The target was the TraR/DksA C4-type zinc finger protein from Shewanella.

Target sequence: MKTDNIVDKLSKIEIDLKTQAQRFLPHNMAHLNLQTHTISQSIQLMTETLGKKHPITLQLIQLDAAWCQLEMGLYGLCSDCEIQINHQVLEQFPLKQRCSSCEEKHLHLAHKRKLSHC

Starting minibinder: QVDFFELYERYSRPMLRRLRRRIRRLLESYGLEPDSSYEFWFRYDYRELERAYEYFKERYRHASPEQREVYEEILRLIERVMRWLDFLD

Folding the sequences together gives this model.
Amino acid sequence: MKTDNIVDKLSKIEIDLKTQAQRFLPHNMAHLNLQTHTISQSIQLMTETLGKKHPITLQLIQLDAAWCQLEMGLYGLCSDCEIQINHQVLEQFPLKQRCSSCEEKHLHLAHKRKLSHC
Amino acid sequence: QVDFFELYERYSRPMLRRLRRRIRRLLESYGLEPDSSYEFWFRYDYRELERAYEYFKERYRHASPEQREVYEEILRLIERVMRWLDFLD
Repeated sequence: MKTDNIVDKLSKIEIDLKTQAQRFLPHNMAHLNLQTHTISQSIQLMTETLGKKHPITLQLIQLDAAWCQLEMGLYGLCSDCEIQINHQVLEQFPLKQRCSSCEEKHLHLAHKRKLSHC
Repeated sequence: QVDFFELYERYSRPMLRRLRRRIRRLLESYGLEPDSSYEFWFRYDYRELERAYEYFKERYRHASPEQREVYEEILRLIERVMRWLDFLD
């Protein structure tokens, strides 16, 4: 029941992301239909055309991470502290990897490193 | 430079931690004790996963029929995560 809902949610996100990615393809690639591609093929193509740092490319990569975590039986658990991520947070942000506390901790560390480096 | 740190902390580290946890649970469910050397391999990055893969491949080769299933799953998971990590490389 819950697993089936997660699969449906991730599948909808995959369709939506591939639809968005389709709009970024240059005209000489407009004949391609990303909906018929695997997520891995879509990621590879977006990396080659838009770069791995492009928001669409990163979202596809994180979607594949969510599929992988579901395969492991670990979807929805915080990667750092292993507590179940709040269900309503996952409803809004299905690809979230860390609970709010652990996410905030890492964002503060990344921010400090950026300021001291720049 | 800042992109490398963000990619690792936001994407790679969560995946590596989950893989390590899943492998430990699989080994424990079959009464197999985790070897500290394989936990070391999961601390660093993708290159260490190749060493972990070879370690578990050797154990698969010598596994009893009952144990072979767990090593097959571990090898499949390592390959799956290595493919995923390649997207960020």

All structures and outcomes here were computational predictions, judged at the interface rather than measured.

Trial 1 changed the binder's arginine 17 to lysine, valine 70 to alanine, tryptophan 84 to arginine and phenylalanine 87 to leucine. In helix 3, Trp84 and Phe87 had shared target Ile61; in helix 1, Arg17 had paired with target Asp80. The variant was predicted to greatly underperform the starting design, which remained the reference. No reliable pose emerged, possibly because the aromatic cover over target Ile61 was gone.

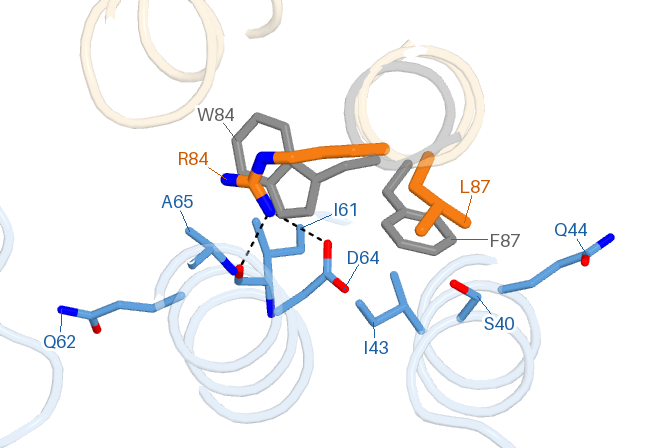
Tryptophan 84 to arginine and phenylalanine 87 to leucine near target Ile43 and Ile61, with old side chains gray, new ones orange and target residues blue. Throughout, dashed lines are the polar contacts of just the one model drawn; a bond that most other predictions lack is treated as absent in the text.

Trial 2 swapped aspartate 3 to serine, arginine 10 to aspartate, arginine 21 to glycine and arginine 80 to lysine. Arg10 and Arg21 had formed salt bridges with target Glu103 and Glu82 respectively, and Arg80 with both Asp64 and Glu71. The swaps were expected to strongly disfavor complex formation. In a shifted pose, Gly21 only grazed the target and Lys80 kept just the Glu71 bridge. Lysine probably could not span two acids as arginine's broad tip had.

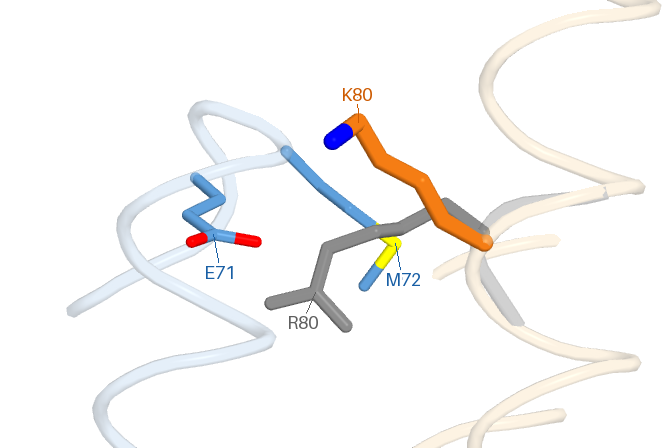
Arginine 80 to lysine near target Glu71 and Met72, with the old binder laid onto the new pose.

Trial 3 changed phenylalanine 5 to tyrosine, methionine 15 to glutamine, arginine 17 to lysine and tryptophan 84 to arginine. Phe5 had rested on target Arg113, while Met15 and Trp84 had met at target Ala65. Predicted binding went down sharply. The binder could not be placed reliably; polar replacements may have suited the nonpolar surface at target Ala65 poorly.

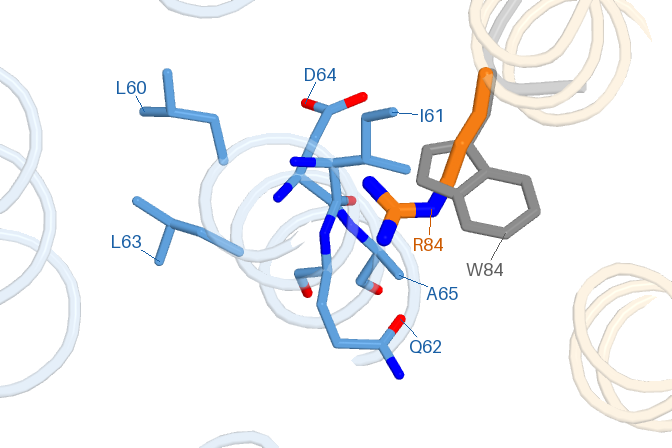
Tryptophan 84 to arginine, laid onto the reference pose near target Ile61 and Ala65.

Trial 4 swapped glutamate 9 to aspartate, arginine 17 to glutamine, arginine 22 to serine and leucine 77 to phenylalanine. Glu9 had bonded to target Arg98 and His106; Arg22 had leaned on target Met72, which Leu77 brushed. Computed affinity was greatly diminished versus the reference. With no dependable pose, the contacts could not identify a cause.

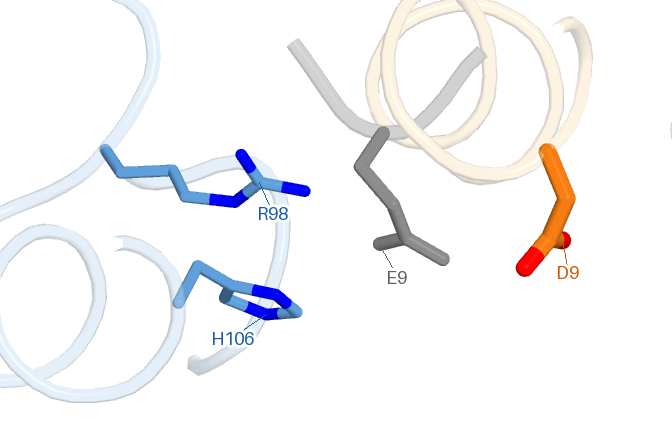
Glutamate 9 to aspartate, laid onto the reference pose near target Arg98 and His106.

Trial 5 changed phenylalanine 5 to aspartate, arginine 21 to tyrosine, tryptophan 84 to lysine and leucine 88 to isoleucine. Trp84 and Leu88 had both covered target Ile61, with Trp84 also hydrogen bonding to its backbone. This binder was modelled to fall far short of the reference, and its placement was uncertain. Losing tryptophan, which combines a flat packing face with a hydrogen bond donor, plausibly contributed.

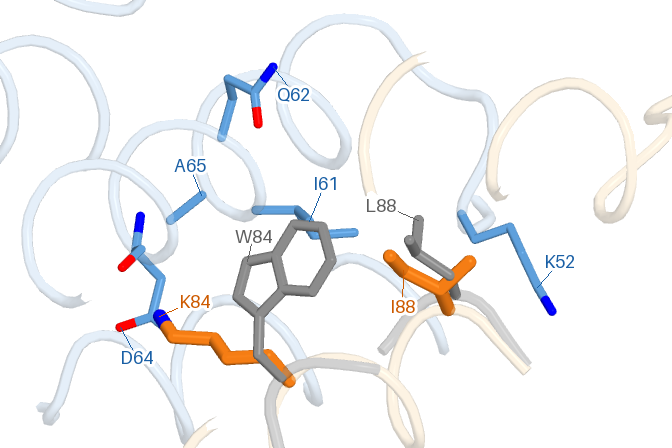
Tryptophan 84 to lysine and leucine 88 to isoleucine, laid onto the reference pose near target Lys52 and Ile61.

Trial 6 swapped phenylalanine 5 to asparagine, tyrosine 11 to glutamine, arginine 17 to lysine and phenylalanine 87 to leucine. Tyr11 had lain against target Leu58 and Gln62, and Phe87 against target Ser40, Ile43 and Ile61. The set was predicted to heavily disfavor complex formation. Lys17 preserved the bridge to target Asp80, but Asn5 lost contact, Gln11 only skimmed the surface and Leu87 reached just target Ile43. Removing three rings likely cost too much packing.

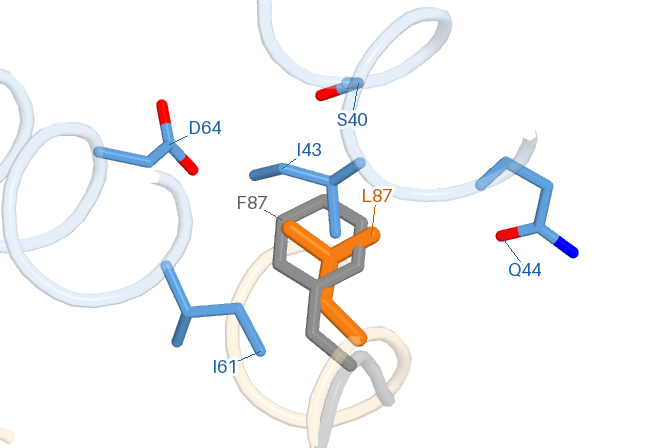
Phenylalanine 87 to leucine near target Ser40, Ile43 and Ile61.

Trial 7 changed arginine 10 to histidine, arginine 17 to tyrosine, arginine 18 to leucine and phenylalanine 87 to asparagine. Arg10 and Arg17 had paired with target acids, and Arg18 had hydrogen bonded to target Leu77 and Gln97. Modelled binding dropped steeply. Those bridges and bonds disappeared, although Leu18 kept its predecessor's packing. Asn87 bonded to target Ser40 but left Ile43 and Ile61, so both polar and nonpolar losses may have mattered.

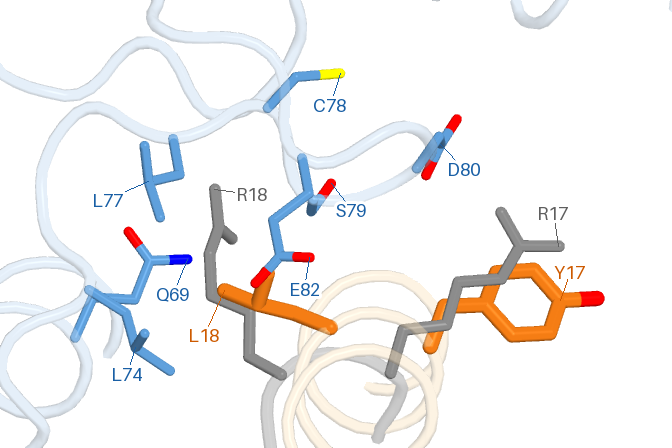
Arginine 18 to leucine and arginine 17 to tyrosine near target Leu74, Ser79 and Asp80.

Trial 8 swapped valine 2 to methionine, arginine 17 to glutamate, leucine 77 to alanine and phenylalanine 87 to tyrosine. Val2 and Leu77 had made little or no contact, Arg17 had held target Asp80, and Phe87 had covered target Ile43 and Ile61. Predicted affinity improved, and this design became the reference. Tyr87 retained the ring's packing and added a hydrogen bond to target Asp64. The Met2 backbone bonded to target Lys53, and binder Glu6 paired with target Lys114. Together these gains apparently outweighed the lost Asp80 bridge.

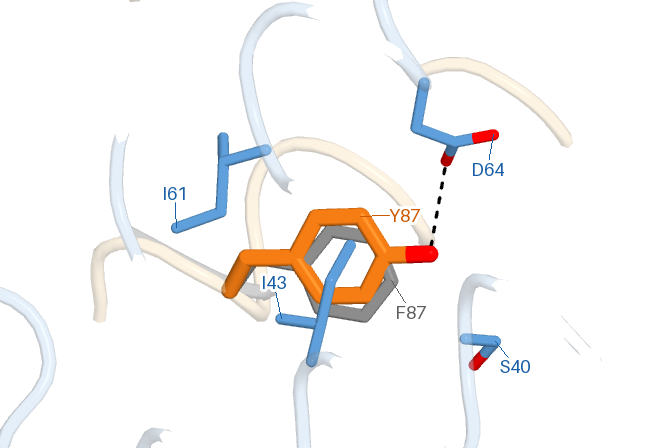
Phenylalanine 87 to tyrosine near target Ile43, Ile61 and Asp64.

Trial 9 changed glutamate 9 to methionine, arginine 10 to isoleucine, tyrosine 11 to histidine and valine 81 to alanine. Glu9 had engaged target Arg98 and His106, and Tyr11 target Leu58 and Gln62; the others had touched only lightly. The binder was predicted to underperform the reference by a wide margin. It found no trustworthy pose, perhaps because three consecutive helix 1 residues changed character at once.

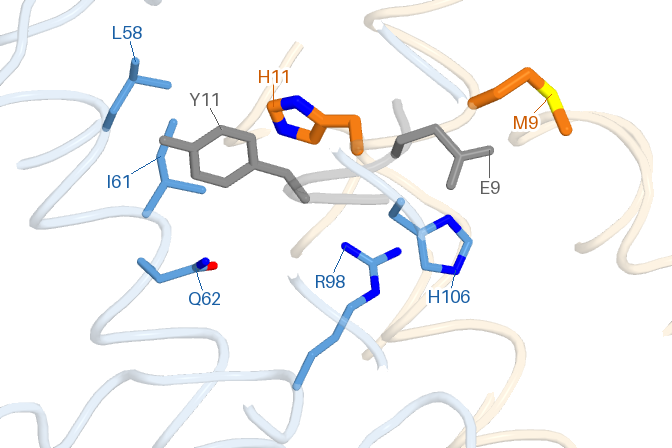
Tyrosine 11 to histidine and glutamate 9 to methionine, laid onto the reference pose near target Leu58 and Arg98.

Trial 10 swapped proline 14 to histidine, methionine 15 to isoleucine, arginine 21 to asparagine and arginine 80 to glutamine. Their target partners had included Gln97, Cys68, Glu82 and the Asp64 and Glu71 pair, respectively. The swaps were computed to strongly disfavor complex formation. The binder docked differently, with Ile15 and Asn21 largely disengaged. Gln80 still bonded to target Asp64, but a neutral amide cannot form salt bridges, which probably added to the loss.

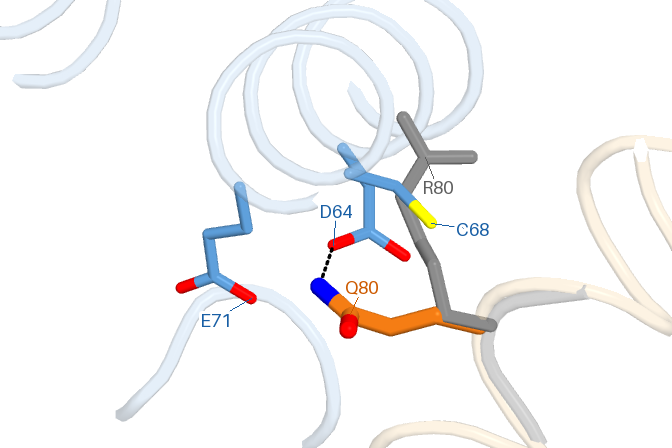
Arginine 80 to glutamine near target Asp64, Cys68 and Glu71, with the old binder laid onto the new pose.

Trial 11 changed arginine 18 to isoleucine, arginine 21 to isoleucine, valine 81 to methionine and tryptophan 84 to arginine. Both arginines had packed and bonded along the target loop around Leu74 and Ser79, while Trp84 had covered target Ile61. Predicted binding went down. The isoleucines kept the packing without the polar bonds. Arg84 paired with target Asp64 and Glu71 while binder Arg80 lost its hold on Asp64, suggesting that the two competed.

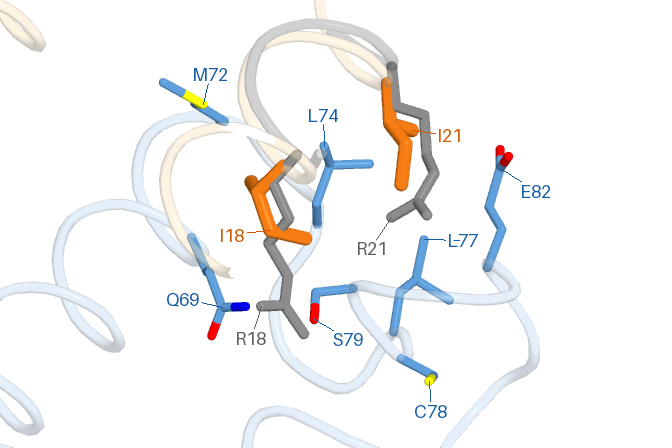
Arginine 18 to isoleucine and arginine 21 to isoleucine near target Gln69, Leu74 and Glu82.

Trial 12 swapped glutamate 9 to glutamine, arginine 10 to glycine, arginine 25 to glutamate and aspartate 89 to glutamate. Glu9 had held target Arg98, Arg25 had rested on target Leu74, and the Asp89 backbone had bonded to target Lys52. Modelled affinity was far below that of the reference. The pose changed and those contacts vanished. Glycine may have loosened helix 1, though the contacts did not settle the cause.

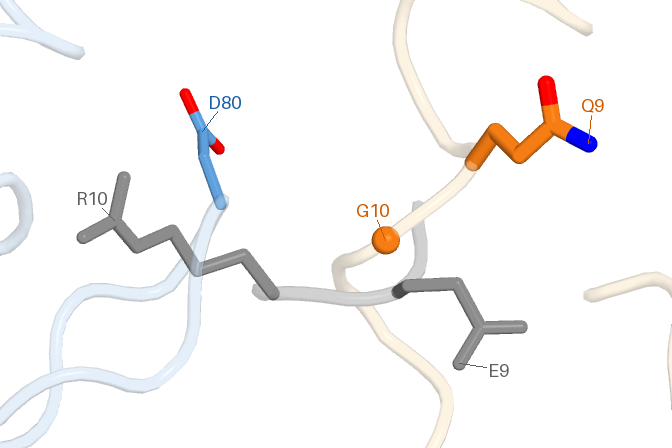
Glutamate 9 to glutamine and arginine 10 to glycine with target Asp80, the old binder laid onto the new pose.

Trial 13 changed methionine 15 to tyrosine, tryptophan 84 to tyrosine, tyrosine 87 to phenylalanine and leucine 88 to isoleucine. All four had touched the target helix between Ile61 and Cys68. The variant was expected to bind far more weakly than the reference. No convincing pose formed. Phe87 lacked the hydroxyl for target Asp64, and the other new shapes may have fitted this helix poorly.

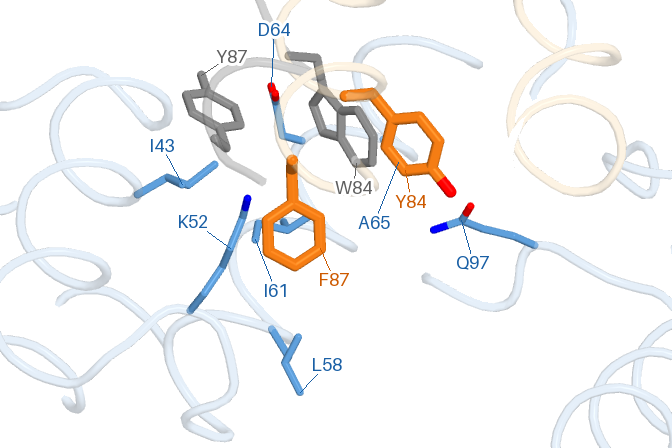
Tyrosine 87 to phenylalanine and tryptophan 84 to tyrosine near target Ile43, Ile61 and Asp64.

Trial 14 swapped arginine 18 to isoleucine, arginine 21 to methionine, arginine 22 to lysine and proline 34 to phenylalanine. The arginines had lined target Met72 and the loop beyond it; Pro34 had no steady partner. The swaps were predicted to favor complex formation, and the design became the reference. Met21 spread across target Leu74, Leu77, Ser79 and Glu82, while Ile18 sat on target Gln69 and Ser79. Lys22 bonded to the backbone of target Met72, and Phe34 stayed off the interface. Ile18 had also appeared in trial 11, so the different outcome likely arose from the accompanying swaps, from keeping Trp84, or both.

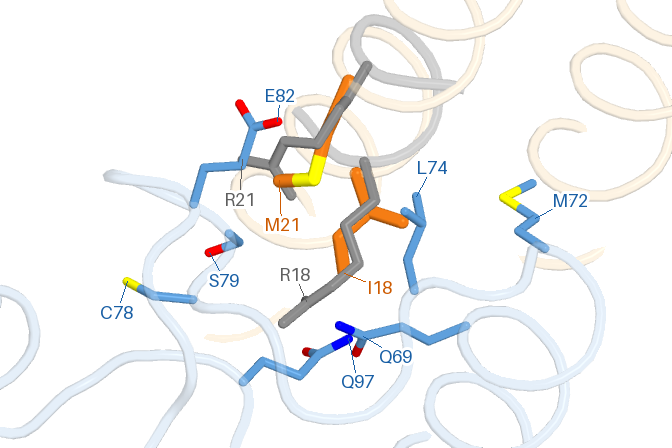
Arginine 18 to isoleucine and arginine 21 to methionine near target Gln69, Leu74 and Ser79.

Trial 15 changed glutamate 6 to glutamine, proline 14 to isoleucine, arginine 25 to threonine and arginine 80 to glutamate. Pro14 had nestled against target Gln97 and Arg98; the others had bridged to target Lys114, Glu82, Asp64 and Glu71. Computed binding fell sharply, and the pose was unresolved. Those salt bridges were no longer possible, and Glu80 was probably repelled by the target's acids.

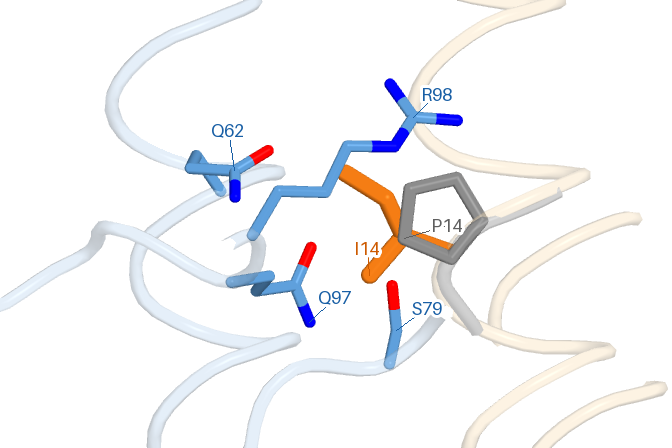
Proline 14 to isoleucine, laid onto the reference pose near target Gln97 and Arg98.

Trial 16 swapped methionine 2 to arginine, proline 14 to aspartate, lysine 22 to phenylalanine and aspartate 89 to valine. These had contacted target Lys53, Arg98, Met72 and Lys52, respectively. Predicted affinity was roughly retained, and the reference stayed. Asp14 gained a bridge to target Arg98 and a bond to Ser79, perhaps offsetting hydrogen bonds lost at binder positions 2 and 22. Val89 kept the bond to target Lys52, which used the binder's backbone.

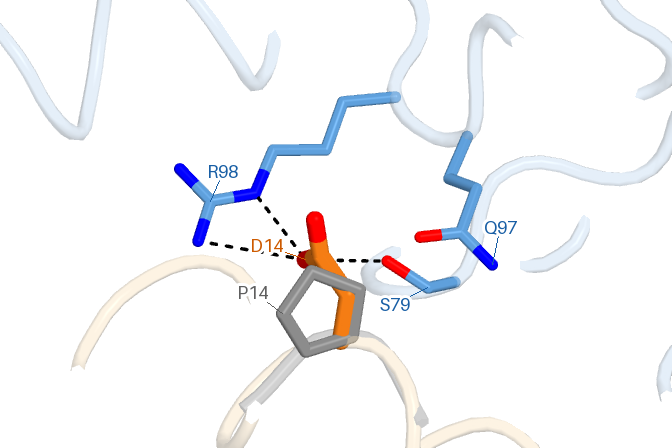
Proline 14 to aspartate near target Ser79, Gln97 and Arg98.

Trial 17 changed glutamate 9 to lysine, glutamate 17 to glutamine, valine 81 to isoleucine and tyrosine 87 to arginine. Glu9 had touched target Arg98 and His106, Glu17 target Ser79, and Tyr87 the target patch around Ile43 and Asp64. This binder was predicted to roughly match the reference and was not carried forward. Lys9 made little contact, but Ile81 reached target Met72. Arg87 lay on target Ile43, bonded to Ser40 and bridged to Asp64, apparently replacing much of tyrosine's contribution.

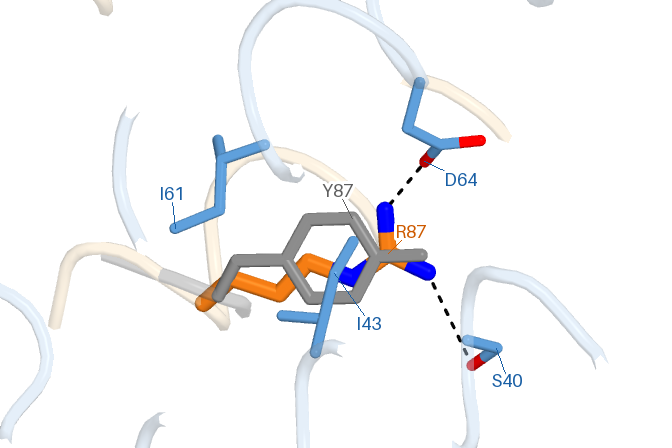
Tyrosine 87 to arginine near target Ser40, Ile43 and Asp64.

Trial 18 swapped methionine 2 to isoleucine, leucine 7 to glutamine, glutamate 9 to glutamine and arginine 24 to glycine. Met2 had bonded to target Lys53, which Leu7 grazed, Glu9 had engaged target Arg98, and Arg24 had paired with target Glu82. The set was expected to strongly disfavor complex formation. No reliable pose was available to explain this, though Gly24 removed a salt bridge partner and may have weakened the helix.

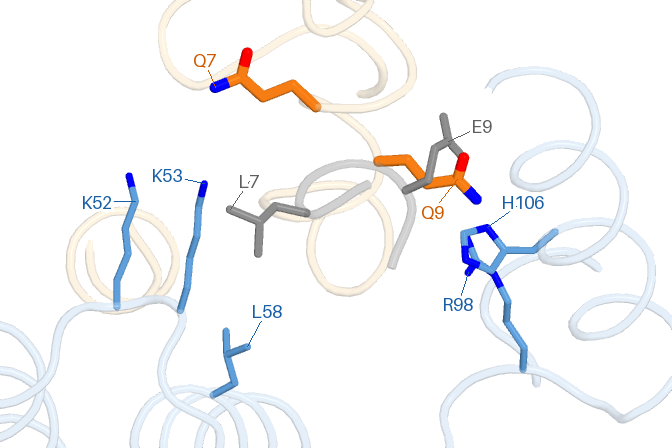
Glutamate 9 to glutamine and leucine 7 to glutamine, laid onto the reference pose near target Lys53, Leu58 and Arg98.

The best design was that of trial 14, which also carried the swaps of trial 8 and was predicted to bind far better than the start.

Final sequence: QMDFFELYERYSRPMLEILRMKIRRLLESYGLEFDSSYEFWFRYDYRELERAYEYFKERYRHASPEQREVYEEILRAIERVMRWLDYLD

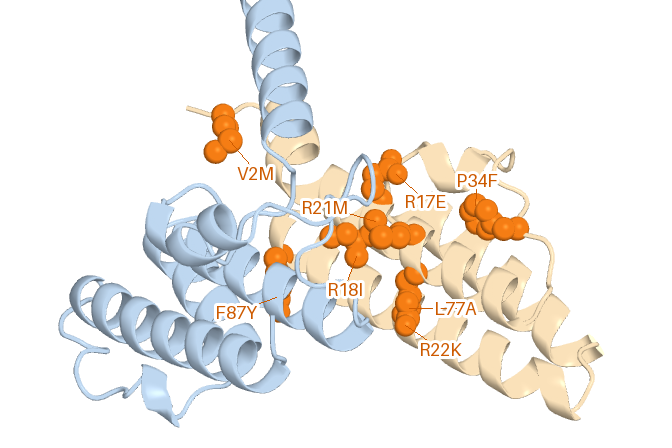
The final complex, with the target pale blue, the binder pale orange and side chains that differ from the start as orange spheres.

Because swaps always came in groups, preferences at single positions remained inferences. On binder helix 3, the predictions favored arginine at 80 to span target Asp64 and Glu71, and tryptophan at 84 to cover target Ile61 and Ala65. Position 87 suited a large side chain that both packed against target Ile43 and bonded to Asp64, as tyrosine did and arginine also could.

On helix 1, they favored keeping Phe5, Tyr11 and Met15 for packing, with nonpolar Ile18 and Met21 against the target loop around Ser79, Lys22 at the backbone of target Met72, and Arg24 and Arg25 beside target Glu82. Binder positions 9, 14, 17 and 89 tolerated some changes of charge. The predictions disfavored sets that replaced Arg80 or Trp84, shrank the contacting aromatics, or put glycine into helix 1.